The target is a DUF4286 family protein from Muribaculaceae.

Target sequence: MILVNTTFLVESGLEGEWTVWAHTVYIPTAVSAGYRHPLLMRVFSQEDNGGTTYALQIQCDGMPEASDWLDKLQPVLLDEINRRWGQHVLHFTTMMEEVERV

Starting binder: GLTIIAREKFPSKKELEEAAKELEENFKEMPKEIGAEGKMKAEIKKEGKTLEARIEIKDNKLLAKVLEYIFKNMPEAEILVEVPGLQ

Nothing here rests on binding measurements; all structures and outcomes are predictions.

## Step 1

I70V and I79V together were predicted to improve binding, and both were kept. Binder position 70, in helix 2, had no steady target contact either way. On strand 4, V79 lay against target V25 as isoleucine had. Each substitution removed one carbon, but the contacts did not explain the gain.

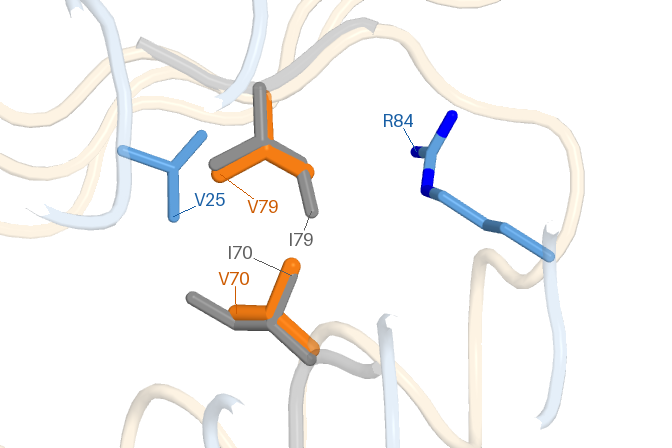
I79V and I70V near target V25 and R84, with old side chains gray, new ones orange and target residues blue. Here and below, any dashes link polar atoms that lie close in one sampled model; some don't hold up in repeat predictions, and the text doesn't count them.

## Step 2

L63Y, L67I, E68L and L80Y were predicted to diminish binding sharply and were dropped. In binder helix 2, L63 had met target T29 and S32, L67 target T29, and E68 target V76; binder L80 had touched target T24. The variant could not be placed reliably. Tyrosine's bulk and isoleucine's branching may have crowded the helix face.

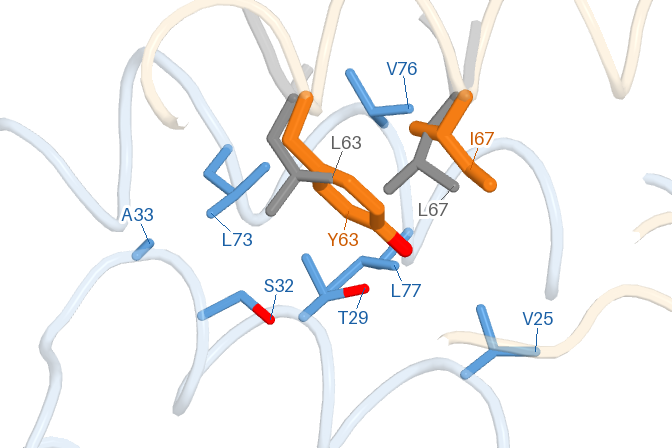
L63Y and L67I overlaid on the earlier pose, near target T29, S32 and V76.

## Step 3

The variant with E24K, A64E, F71N and V81F was expected to be a much weaker binder and was discarded. Its placement was uncertain. Binder V81 had formed a backbone-to-backbone hydrogen bond with target T24 and nestled against target V25 and P28, where phenylalanine may not fit. Polar side chains also replaced binder A64 and F71, which had faced hydrophobic target L73 and V76, respectively.

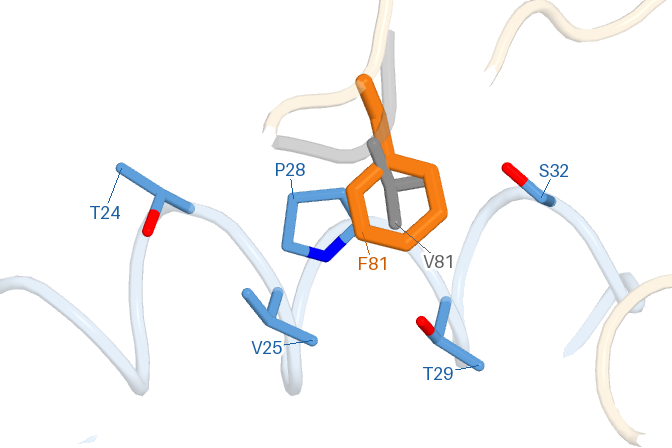
V81F overlaid on the earlier pose, near target T24, V25 and P28.

## Step 4

L63A, L67M, F71Y and A77V were predicted to destabilize the complex greatly and were rejected. No dependable binding mode emerged. Alanine probably could not cover target T29 as leucine had, and tyrosine added a hydroxyl to a ring that had rested on target V76 and E80. Neither effect was isolated.

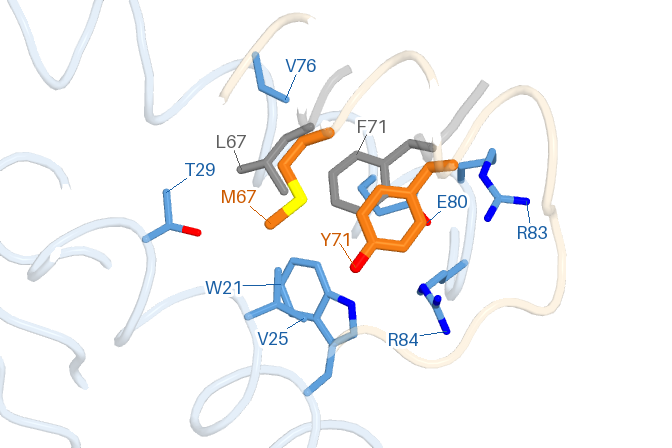
F71Y and L67M overlaid on the earlier pose, near target T29, V76 and E80.

## Step 5

P11K with A64P was predicted to impair binding, so neither was retained. Binder loop position 11 stayed out of steady contact, and P64 touched target L73 as alanine had. Proline lacks a backbone amide hydrogen and may have strained helix 2.

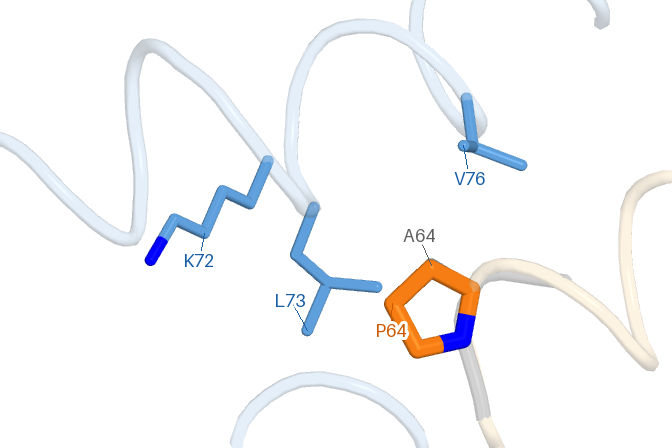
A64P beside target K72, L73 and V76.

## Step 6

L67N, P75G, A77W and L80T gave what was expected to be a far weaker binder, which was set aside. Its position on the target was unresolved. The backbones of binder P75 and A77 had hydrogen-bonded to target R83 and R84, respectively, and flexible glycine or bulky tryptophan could have reshaped that loop. Asparagine also made the side chain facing target T29 polar.

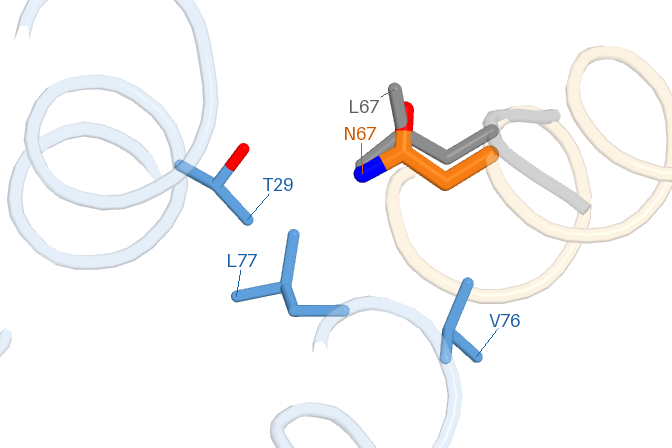
L67N overlaid on the earlier pose, near target T29, V76 and L77.

## Step 7

L2G and V79Q were predicted to impair binding severely and were not kept. The variant had no convincing placement. Glycine removed the side chain that binder strand 1 had laid on target S32, while glutamine's amide was probably a poor partner for nonpolar target V25.

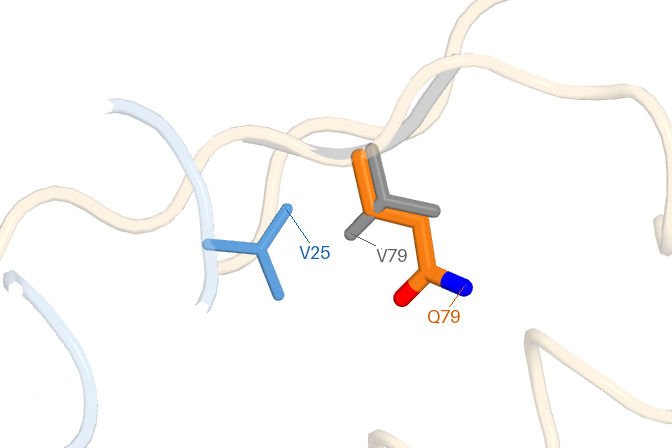
V79Q overlaid on the earlier pose, beside target V25.

## Step 8

P11K, L80H, L86Y and Q87N were predicted to boost binding, and all entered the best design so far. In the binder's terminal loop, L86 had touched only target P28; Y86 spread across target I27, P28 and V31. That broader hydrophobic coverage was a plausible source of the gain, though not tested alone. Binder H80 kept the contact with target T24, N87 grazed target P28, and V83 gained target S32.

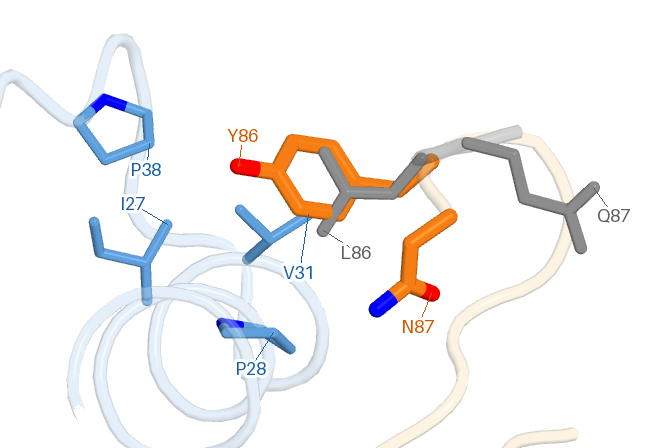
L86Y and Q87N near target I27, P28, V31 and P38.

## Step 9

A64P and Y69V were predicted to destabilize the complex markedly and were abandoned. Binder A64 had only brushed target K72, L73 and V76. Proline settled against target L73, while binder L67 lost target T29; binder position 69 made no steady contact before or after. As in step 5, proline may have distorted the helix.

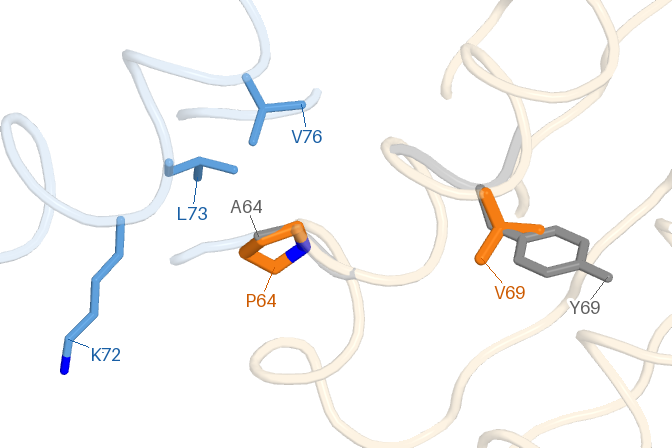
A64P and Y69V, with target K72, L73 and V76.

## Step 10

With L63K, A64S, L67V and N87S, the design was expected to be a much weaker binder, and it went no further. No reliable arrangement was found. Both binder leucines against target T29 had been replaced, one by a charged residue and one by a shorter, branched one, probably spoiling the packing.

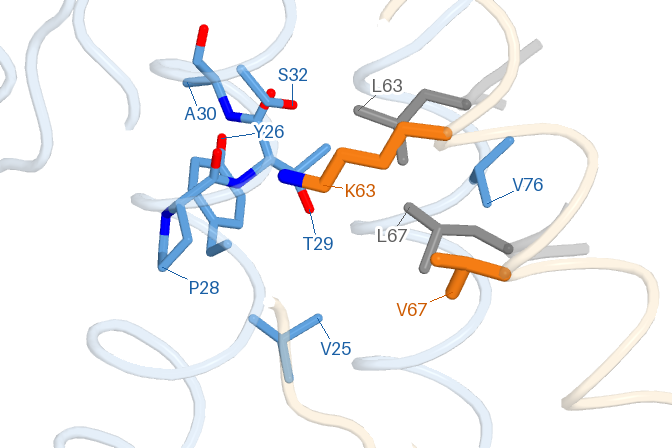
L67V and L63K overlaid on the earlier pose, near target P28, T29 and S32.

## Step 11

L67M and F71V were predicted to diminish binding greatly, leaving the best design so far unchanged. The variant's placement was doubtful. Valine probably could not span target V76 and E80 as the phenyl ring had, although flexible methionine opposite target T29 may have contributed.

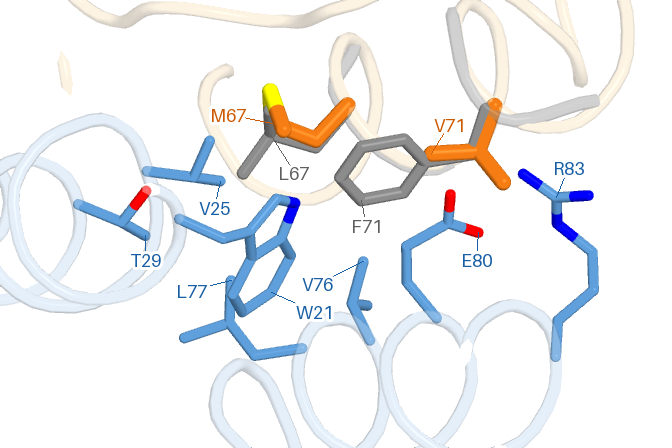
L67M and F71V overlaid on the earlier pose, near target T29, V76 and E80.

## Step 12

L63F, E68L, E76D and Y86D were predicted to impair binding substantially and were discarded. Binder F63 kept target T29 and added L73, but binder L68 only skimmed target V76, and binder L67 shifted from target T29 to V76. Neither new aspartate held a steady contact, so target I27, P28 and V31 lost their aromatic partner. The hydrogen bond from binder A77 to target R84 also vanished, as did the contact of binder V83 with target S32. These losses apparently outweighed the additions.

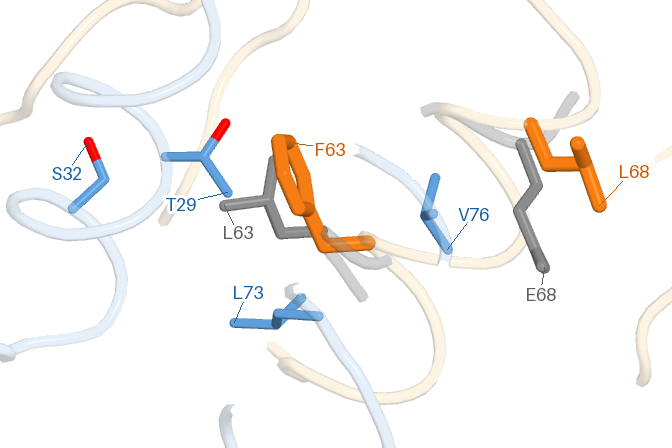
L63F and E68L near target T29, S32, L73 and V76.

## Step 13

The combination of L2Q, A64F, P75Q and A77Q was predicted to destabilize the complex severely and was dropped. It could not be positioned with confidence. Phenylalanine may have been too large beside target K72, L73 and V76, and the loop glutamines may have disturbed the backbone hydrogen bonds to target R83 and R84.

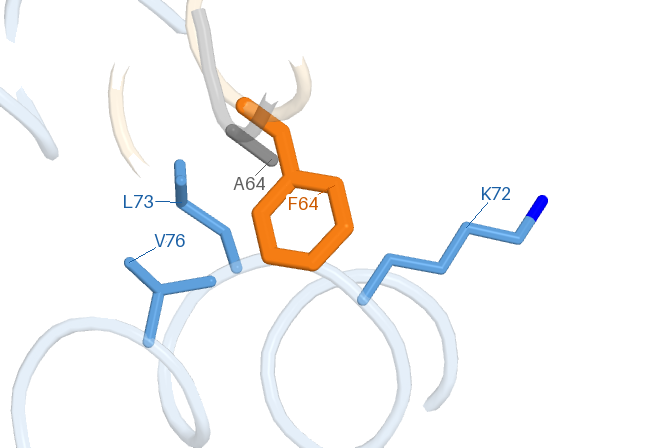
A64F overlaid on the earlier pose, beside target K72, L73 and V76.

## Step 14

E68K and E82K yielded a design expected to be a stronger binder, and both were carried forward. Binder K68 lay on target V76 as glutamate had, presumably through its aliphatic stem; K82, on strand 4, remained without steady contact. Binder V79 gained a backbone hydrogen bond to target T24, while binder L67 lost target T29. Added positive charge may have suited this acidic target, but no new salt bridge appeared.

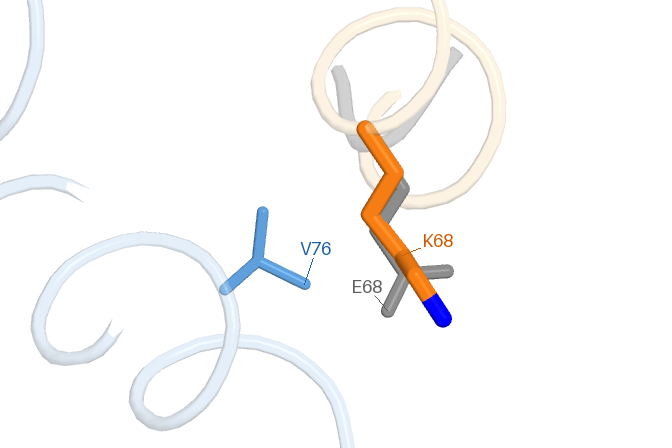
E68K beside target V76.

## Step 15

V79F and Y86N were predicted to diminish binding considerably and were rejected. Binder F79 lost valine's hydrogen bond to target T24 and its close fit on target V25, merely brushing these and target E80 and R84. Binder N86 had no steady contact, and V83 lost target S32. New contacts from binder N60, A64 and L67 to target A33, L73 and T29, respectively, apparently did not compensate.

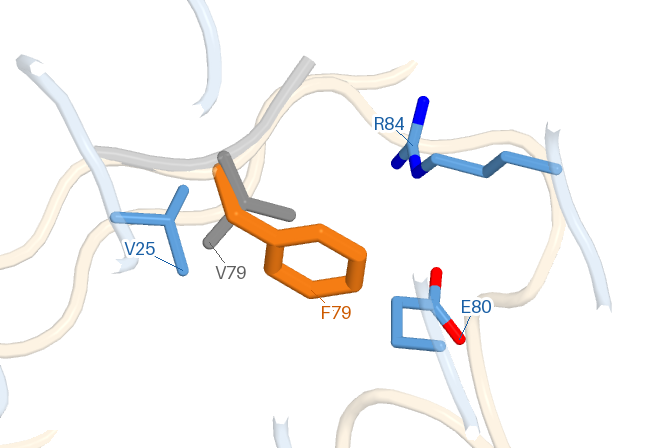
V79F near target V25, E80 and R84.

## Step 16

A77Q with Y86S was expected to make a far weaker binder and was not adopted. No trustworthy placement emerged. Serine was probably too small and polar to cover target I27, P28 and V31, and glutamine may have unsettled the binder loop at target R84.

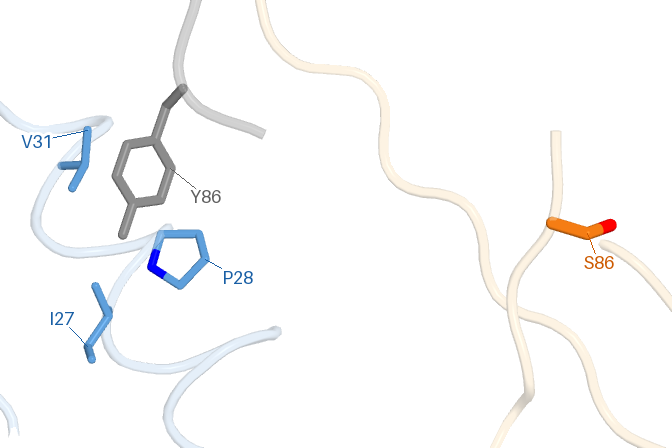
Y86S overlaid on the earlier pose, near target I27, P28 and V31.

## What the predictions favor

The best design came from step 14 and carried P11K, E68K, I70V, I79V, L80H, E82K, L86Y and Q87N. It was expected to be a much stronger binder than the starting design, with a confidently modelled interface.

Final binder: GLTIIAREKFKSKKELEEAAKELEENFKEMPKEIGAEGKMKAEIKKEGKTLEARIEIKDNKLLAKVLKYVFKNMPEAEVHVKVPGYN

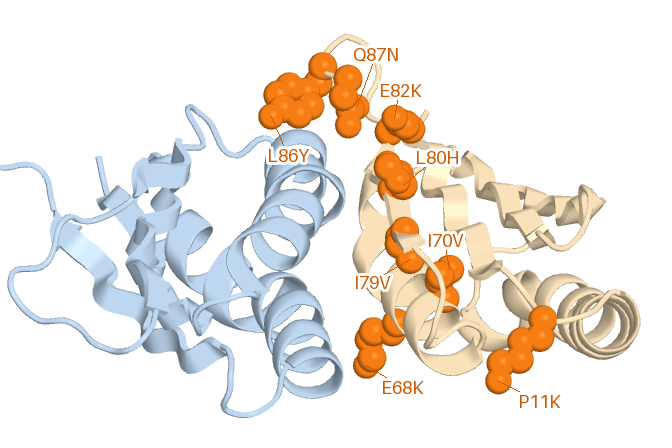
The final complex, with the target pale blue, the binder pale orange and side chains that differ from the start as orange spheres.

The predictions favored hydrophobic packing on the target's helices, supported by backbone hydrogen bonds. Since substitutions always came in groups, individual preferences remained inferences.

Along target T24 to S32, the favored binder had compact valines at 79, 81 and 83, the first two also hydrogen-bonding to target T24, and tolerated histidine at 80. Tyrosine at 86 covered target I27, P28 and V31. Binder L63 lay on target T29, while binder L2 and N60 met target S32. Against target V76 and E80 the predictions favored binder F71, with K68 also on target V76. Binder P75 and A77 presented their backbone to target R83 and R84.

Changes to avoid, judging by the variants predicted to impair binding, were proline or larger residues at binder position 64, phenylalanine at 79 or 81, glutamine at 79, small polar residues at 86, and replacement of L63, L67, F71, P75 or A77.